A lone aspartate, set in a loop, was the only charged residue in an otherwise largely nonpolar site on the target, a MobA-like NTP transferase domain-containing protein from Pseudonocardiaceae. The binder was a 72-residue helical miniprotein. All structures were predicted, and the binding outcomes were computed from their interfaces, not measured.

Target sequence: MPVEWDAVILAGGRGSRLGGVDKATVRVGDRTLLEHALDAVRGAGRVVVVGPEKDVPGVLWTREDPPGGGPAAGVAAGLRHVRADVVVVLAVDQPGVTSSTVERLLAAGAPAVLVDEGGRSQWLAGVWSTGVLRAALPDDPRGASMRSVLAPLAPALVAALPGEARDVDTPADLG

Starting binder: SYLEETRKTLERIKALAAEAEGLDPEKRRKSRRILRRAERAYEAAKGANERDRRNYRKIIQVLLRQQQEVAQ

Folding the sequences together gives this model.
């Protein structure tokens, strides 16, 4: 039986190095960053997107309160809508993360994270037990480091394929 | 067992939190927050499978360290 899982997509990041645009709407190839992330999690039961709401059918929208509290606050907000015992957490910044990437994370078992060629854990490309993730987050998650929250769980390290862990954060990243 | 280790760690956190009631209000608030998190982690661990219980134990060990630091 396949494991039932939900997804939380962090889509609220500012594109300050991209001229202040809504990063979720930035295009890489024929799709927006948000569309790439949605495609990566197409096997999820529920998909919760944390960010300014857009006209996307079939997903739940939420925001951290107040907005701008950082990724840990975004994850906490998204978790309020998660029902499955397993949750995949992605940011929109890594369009190279695909449904195949997510399948490999799920196969490694929660907790697991993507690791780039330089050995850096991608704390917003991972799979978690929902209950454990809730417990790991502080009550006030604003400004908390995802590394400091998640590293104590010692997640399994899933090696990224070329390009999977590439961030889009500057205009050069779009070329 | 991971659950029994978590329970024992919670008891240590409770003892430190009781001592922290004699500290200034900011430290008392911090100590109470840590205790509440530890209590919730233990309750969640009771219903969890063995892998998750191992991780709840890791979480509560972090909370014990934080509670020890409150008085410092």
């Amino acid at each position: 039986m396949p494991v039932e899982w939900d997804a939380v997509i962090l889509a609220g990041g500012r594109g300050s190095r991209l001229g202040g645009v809504d990063k979720a709407t930035v295009r890489v190839g024929d799709r927006t960053l948000l569309e790439h992330a949605l495609d990566a999690v197409r096997g999820a039961g529920r998909v919760v997107v944390v960010g300014p709401e857009k006209d996307v059918p079939g997903v739940l929208w939420t925001r951290e309160d107040p907005p701008g509290g950082g990724p840990a606050a975004g994850v906490a907000a998204g978790l309020r809508h998660v029902r499955a015992d397993v949750v995949v957490v992605l940011a929109v910044d890594q369009p190279g993360v695909t449904s195949s990437t997510v399948e490999r994370l799920l196969a490694a078992g929660a907790p697991a994270v993507l690791v780039d060629e330089g050995g850096r854990s991608q704390w917003l490309a991972g799979v978690w037990s929902t209950g454990v993730l809730r417990a790991a987050l502080p009550d006030d998650p604003r400004g908390a480091s995802m590394r400091s929250v998640l590293a104590p769980l010692a997640p399994a390290l899933v090696a990224a394929l070329p390009g999977e862990a590439r961030d889009v954060d500057t205009p050069a990243d779009l070329g | 067992s991971y659950l029994e280790e978590t329970r024992k760690t919670l008891e240590r956190i409770k003892a430190l939190a009781a001592e922290a009631e004699g500290l200034d209000p900011e430290k008392r608030r911090k100590s109470r927050r840590i205790l509440r998190r530890a209590e919730r982690a233990y309750e969640a661990a009771k219903g969890a499978n063995e892998r998750d219980r191992r991780n709840y134990r890791k979480i509560i060990q972090v909370l014990l360290r934080q509670q020890q630091e409150v008085a410092q």

In the starting model, the binder's second helix faced the loop carrying that aspartate, D139, while its third helix lay across the target helices bearing V132 and L153. Each design was made from the current lead, initially the starting binder, and compared with it.

## Design 1: D52N and Y56F

Binder D52 hydrogen-bonded to target S129, and binder Y56 to the backbone of target G131 and V132. With D52N and Y56F, the binder was predicted to hold the target far more loosely. No reliable pose emerged. Both swaps roughly preserved shape, suggesting that the aspartate's charge, the tyrosine's hydroxyl or both mattered.

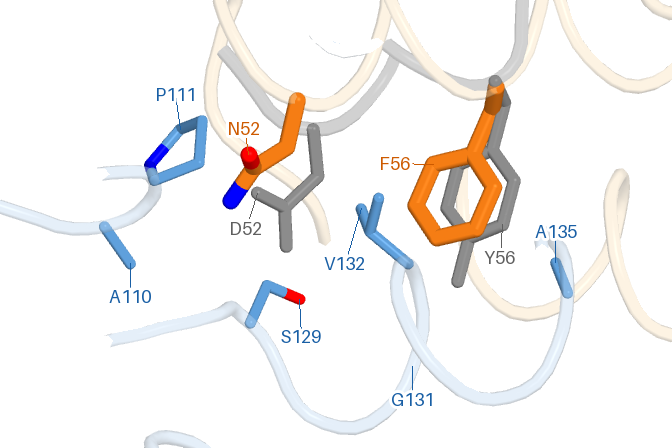
D52N and Y56F, with old side chains in gray, new ones in orange and target residues, including S129, G131 and V132, in blue. These views use one predicted model apiece and draw its polar contacts as dashes; the text counts only contacts that most of the models share.

## Design 2: K58L and I59V

Binder K58 lay against target L153 and hydrogen-bonded to its backbone, while I59 touched target V132, A135, A136 and L153. The model indicated that K58L with I59V strengthened the interface, and this became the current lead.

L58 still touched L153 without the hydrogen bond, V59 kept only A135 and A136, and binder N55 shifted from target L153 to P111. Leucine may have suited its nonpolar neighbor, or valine the alanine surface, but neither swap was tested alone.

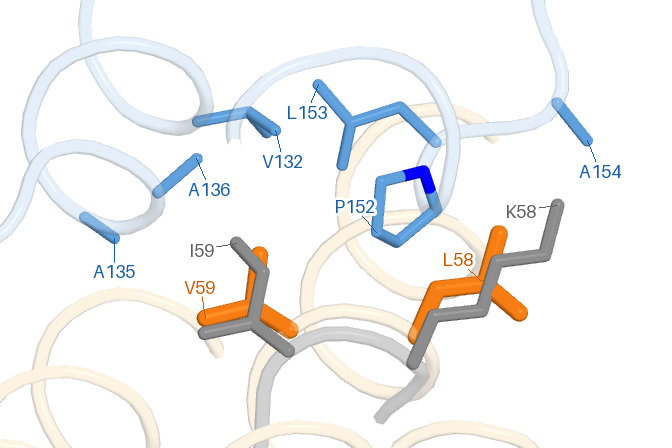
K58L and I59V beside target V132, A135, A136 and L153.

## Design 3: R40P and Y56Q

Binder R40 formed a salt bridge with target D139, and Y56 rested on target G131, V132 and A135. When R40P and Y56Q were introduced, the predicted complex was much weaker. The binder could not be placed with confidence. Proline may have distorted the second helix, and glutamine lacked tyrosine's broad ring, so either could have been responsible.

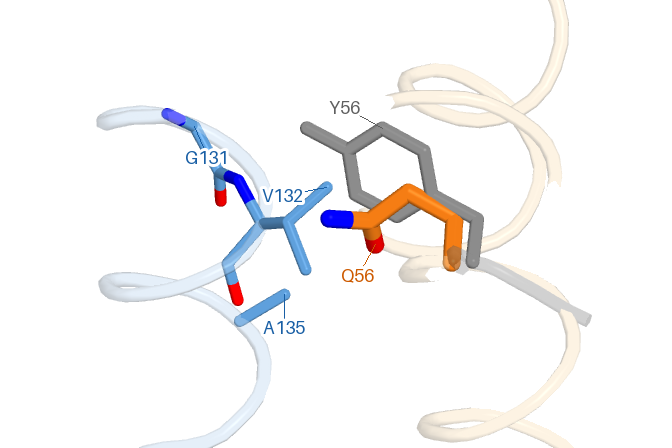
Y56Q laid onto the earlier pose, near target G131, V132 and A135.

## Design 4: R51M and D52E

Binder R51 hydrogen-bonded to the backbone of target A110, and D52 engaged target S129 and V132. R51M with D52E was expected to lower affinity sharply. M51 only grazed A110, whereas E52 kept the S129 bond and the V132 contact. The lost backbone bond or the strain of fitting a longer acid could explain the drop.

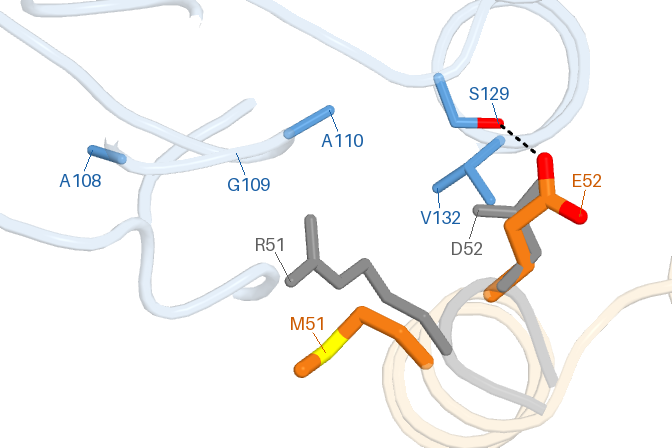
R51M and D52E with target A110, S129 and V132.

## Design 5: V59K and V62W

Binder V59 sat on target A135 and A136, and V62 on target P152. Predicted binding after V59K and V62W was greatly reduced. The model found no dependable arrangement. A charge against the alanines, or a bulky ring against the proline, may have kept the helices from fitting closely.

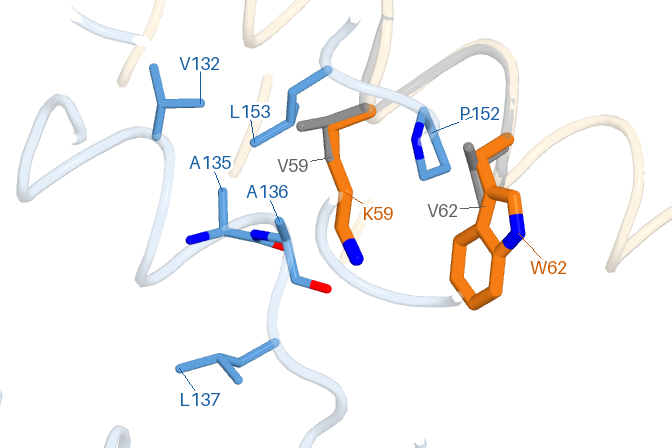
V59K and V62W laid onto the earlier pose, near target A135, A136 and P152.

## Design 6: R33W

Binder R33 made only glancing contact with target D139. R33W was modeled, and it appeared to impair binding severely. The tryptophan was just as marginal a contact, but binder R37 lost its hydrogen bond to the backbone of target A135. The large ring, one helical turn away, may have disturbed that arginine.

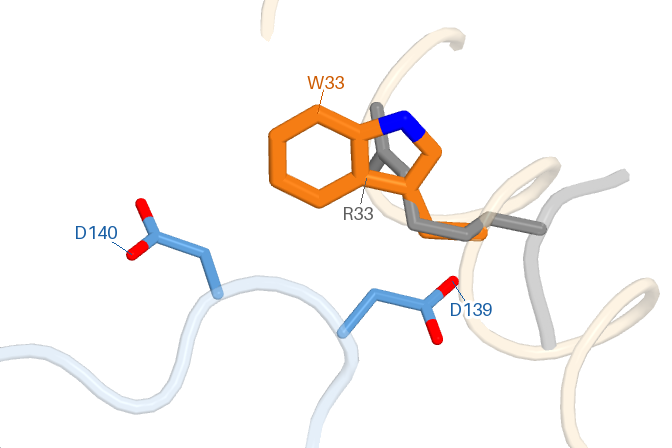
R33W near target D139 and D140.

## Design 7: R33F

R33F put a smaller ring in place of the same arginine at the edge of target D139. This binder was predicted to hold the target more loosely, though the loss was smaller than with tryptophan. F33 also just brushed D139, so the contacts did not explain the result. Both aromatic swaps may have cost some longer-range attraction to the aspartate.

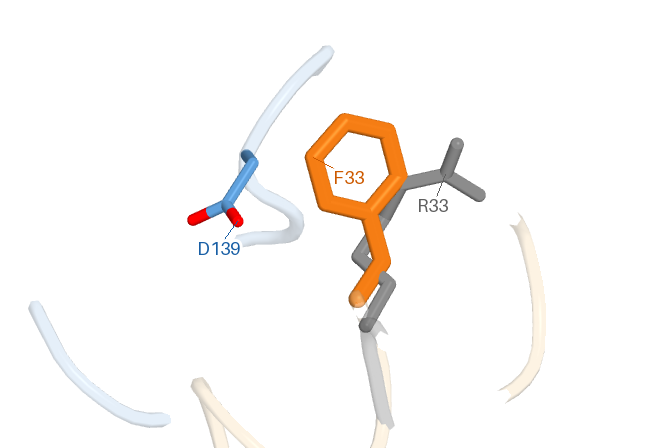
R33F near target D139.

## Design 8: D52Q

D52Q alone replaced the binder aspartate that bonded to target S129 and leaned on V132. According to the model, it weakened the interface greatly. No credible pose remained. Glutamine can still form hydrogen bonds, so the position probably depended on aspartate's charge, its short reach or both.

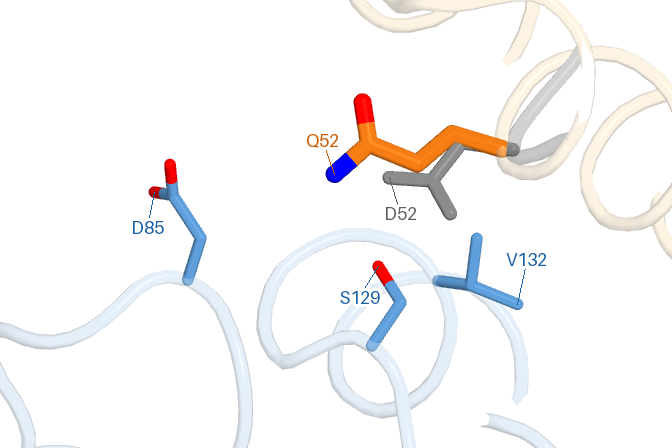
D52Q laid onto the earlier pose, with target D85, S129 and V132.

## Design 9: R40N

Binder R40 was paired with target D139 in a salt bridge. When R40N was introduced, the computed complex was weaker. N40 made no lasting contact with the target, and binder R36 bridged to D139 instead. That substitute pairing apparently did not make up for the original.

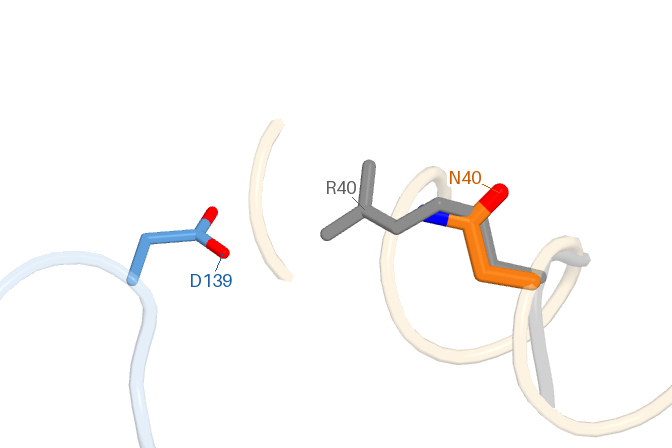
R40N with target D139.

## Design 10: N55Q

Binder N55 lay against target P111 and V132. N55Q was expected to raise affinity, and it joined K58L and I59V in the current lead. Q55 touched the same residues, leaving the gain unexplained by contacts alone. Its extra methylene may have allowed a snugger fit while preserving the polar amide.

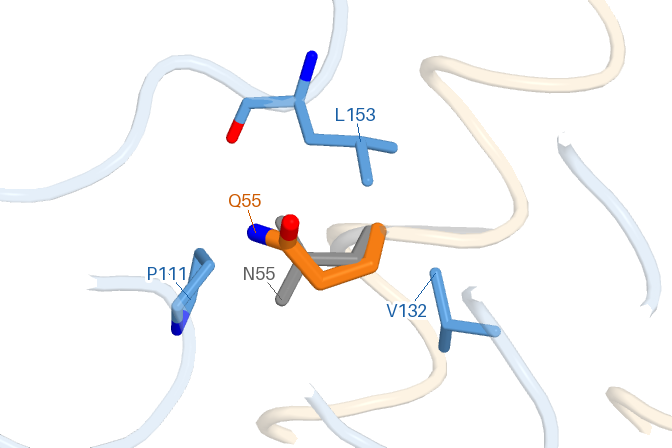
N55Q among target P111, V132 and L153.

## Design 11: R37F and Q55V

In the current lead, binder R37 hydrogen-bonded to the backbone of target A135, A136 and L137 and lay along P138 and D139. Binder Q55 covered target P111 and V132. Computed binding after R37F and Q55V was sharply reduced. The pose became uncertain. Phenylalanine's side chain cannot donate hydrogen bonds, a plausible cause, although the valine may have contributed.

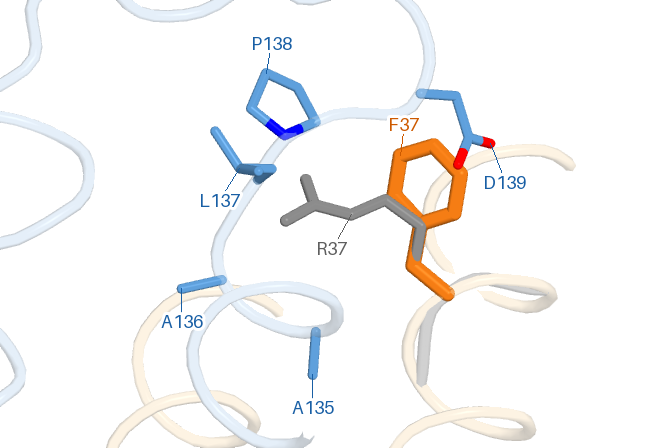
R37F laid onto the earlier pose, beside target A135 through D139.

## Design 12: R37L and D52I

Binder R37 held the target backbone from A135 to L137, and D52 bonded to target S129. R37L and D52I were modeled together and appeared to impair binding heavily. No trustworthy placement was found, perhaps because both contacting helices had lost a polar anchor.

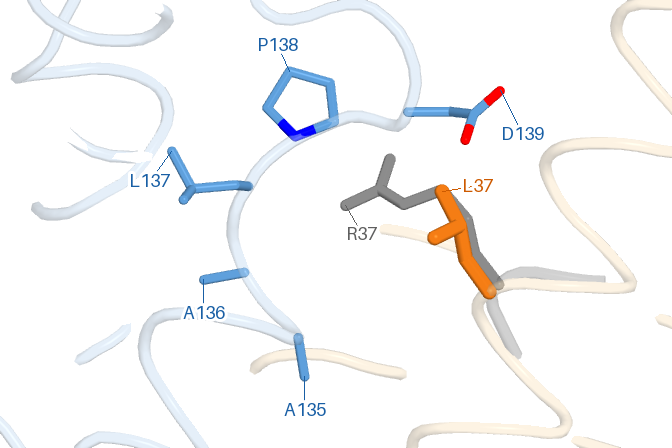
R37L beside target A135 through D139.

## Design 13: R37L

R37L was next made alone, removing the arginine bonded to target A135, A136 and L137 but sparing binder D52. The binder was predicted to grip the target far more loosely. L37 touched only D139, against which binder R33 now packed and with which binder R36 formed a salt bridge. These additions apparently could not replace arginine's hydrogen bonds to the backbone at the end of the target helix.

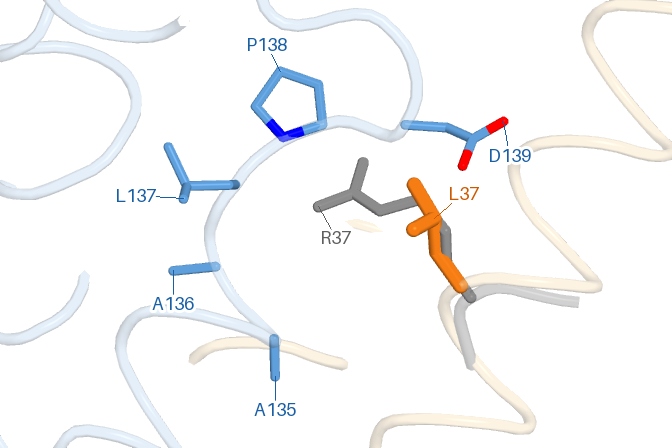
R37L with target A135, A136, L137, P138 and D139.

## Design 14: Q61N and A71L

Binder Q61 and A71, both in the third helix, had no persistent target contact. The model indicated that Q61N with A71L left the interface essentially intact, and the swaps were not carried forward. Neither new residue engaged the target, which probably accounted for the lack of effect.

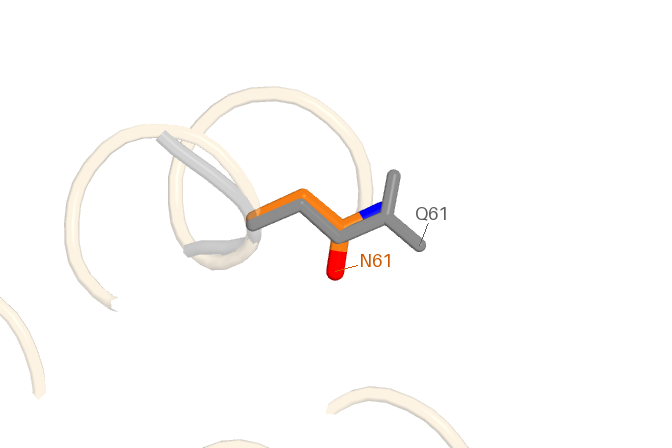
Q61N, with no target residue close enough to be drawn.

## Design 15: R37V and Q55I

Binder R37 bonded to the target backbone around A136, and Q55 rested on target P111 and V132. When R37V and Q55I were introduced, the modeled complex was far weaker. Its geometry could not be assigned reliably. Losing R37 was probably enough, given R37L, though both new residues were also beta-branched, a shape less favorable in helices.

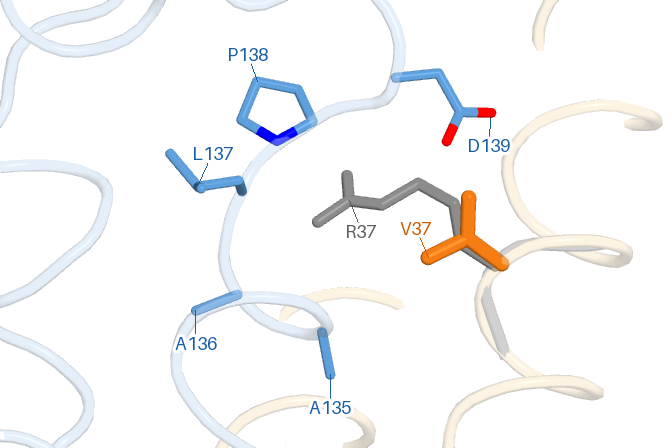
R37V laid onto the earlier pose, near target A135 through D139.

## Design 16: R40V and Q55F

Binder R40 supplied the salt bridge to target D139, while Q55 met target P111 and V132. R40V with Q55F was expected to lower affinity steeply. V40 had no stable contact, whereas F55 retained both partners. The broken salt bridge likely contributed, as with R40N, but the ring's share could not be separated.

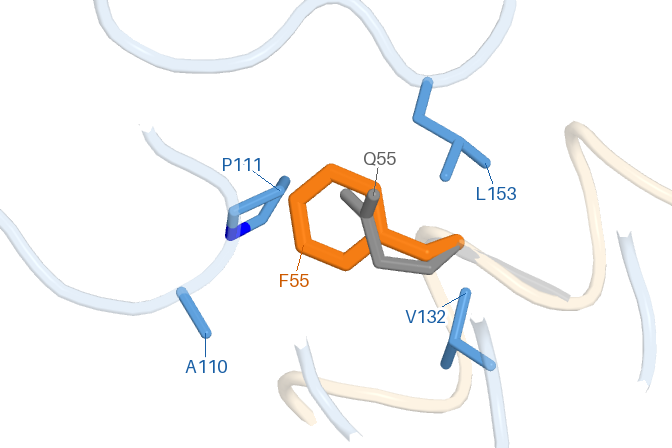
Q55F among target A110, P111, V132 and L153.

## Design 17: T6I

Binder T6, in the first helix, made no consistent contact with the target. Predicted binding after T6I was about unchanged, and the current lead was kept. Isoleucine did not engage the target either, as might be expected outside the binding face.

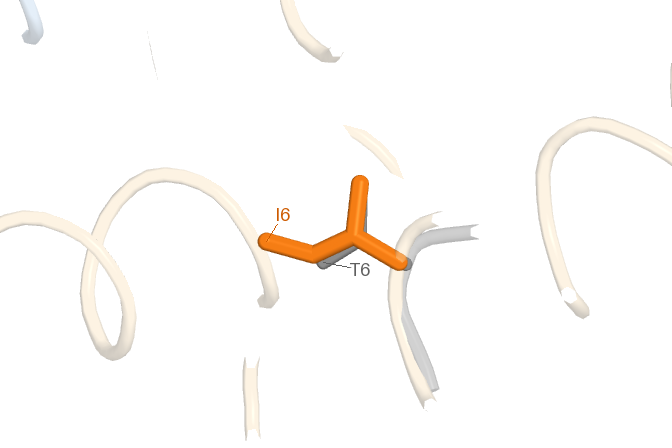
T6I, with no target residue near enough to be shown.

## What the predictions favored

Design 10, carrying K58L, I59V and N55Q, was the best overall. It had a confidently modeled interface and was predicted to bind far better than the starting binder.

Final binder: SYLEETRKTLERIKALAAEAEGLDPEKRRKSRRILRRAERAYEAAKGANERDRRQYRLVIQVLLRQQQEVAQ

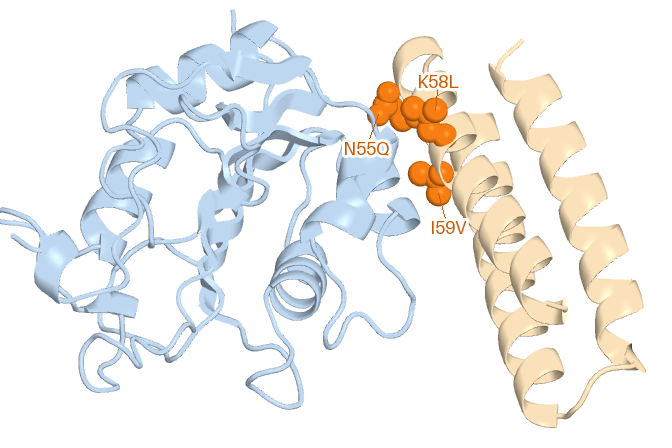
The whole final complex, with the target in pale blue, the binder in pale orange and side chains that differ from the start as orange spheres.

The predictions favored polar anchors flanking a compact nonpolar contact. The clearest preferences, each supported by a single swap, were arginine at binder position 37 for the target backbone from A135 to L137, aspartate at 52 for target S129, and arginine at 40 for target D139. Tyrosine at 56 offered both packing and backbone hydrogen bonds at target G131 and V132, although it was never changed alone.

Along the third helix, the models preferred glutamine at 55 against target P111 and V132, and the pair of leucine at 58 and valine at 59 against target L153, A135 and A136. Valine remained at 62, on target P152. They disfavored nonpolar residues at 37, departures from aspartate at 52, loss of the charge at 40, aromatic rings at 33, and lysine at 59 combined with tryptophan at 62.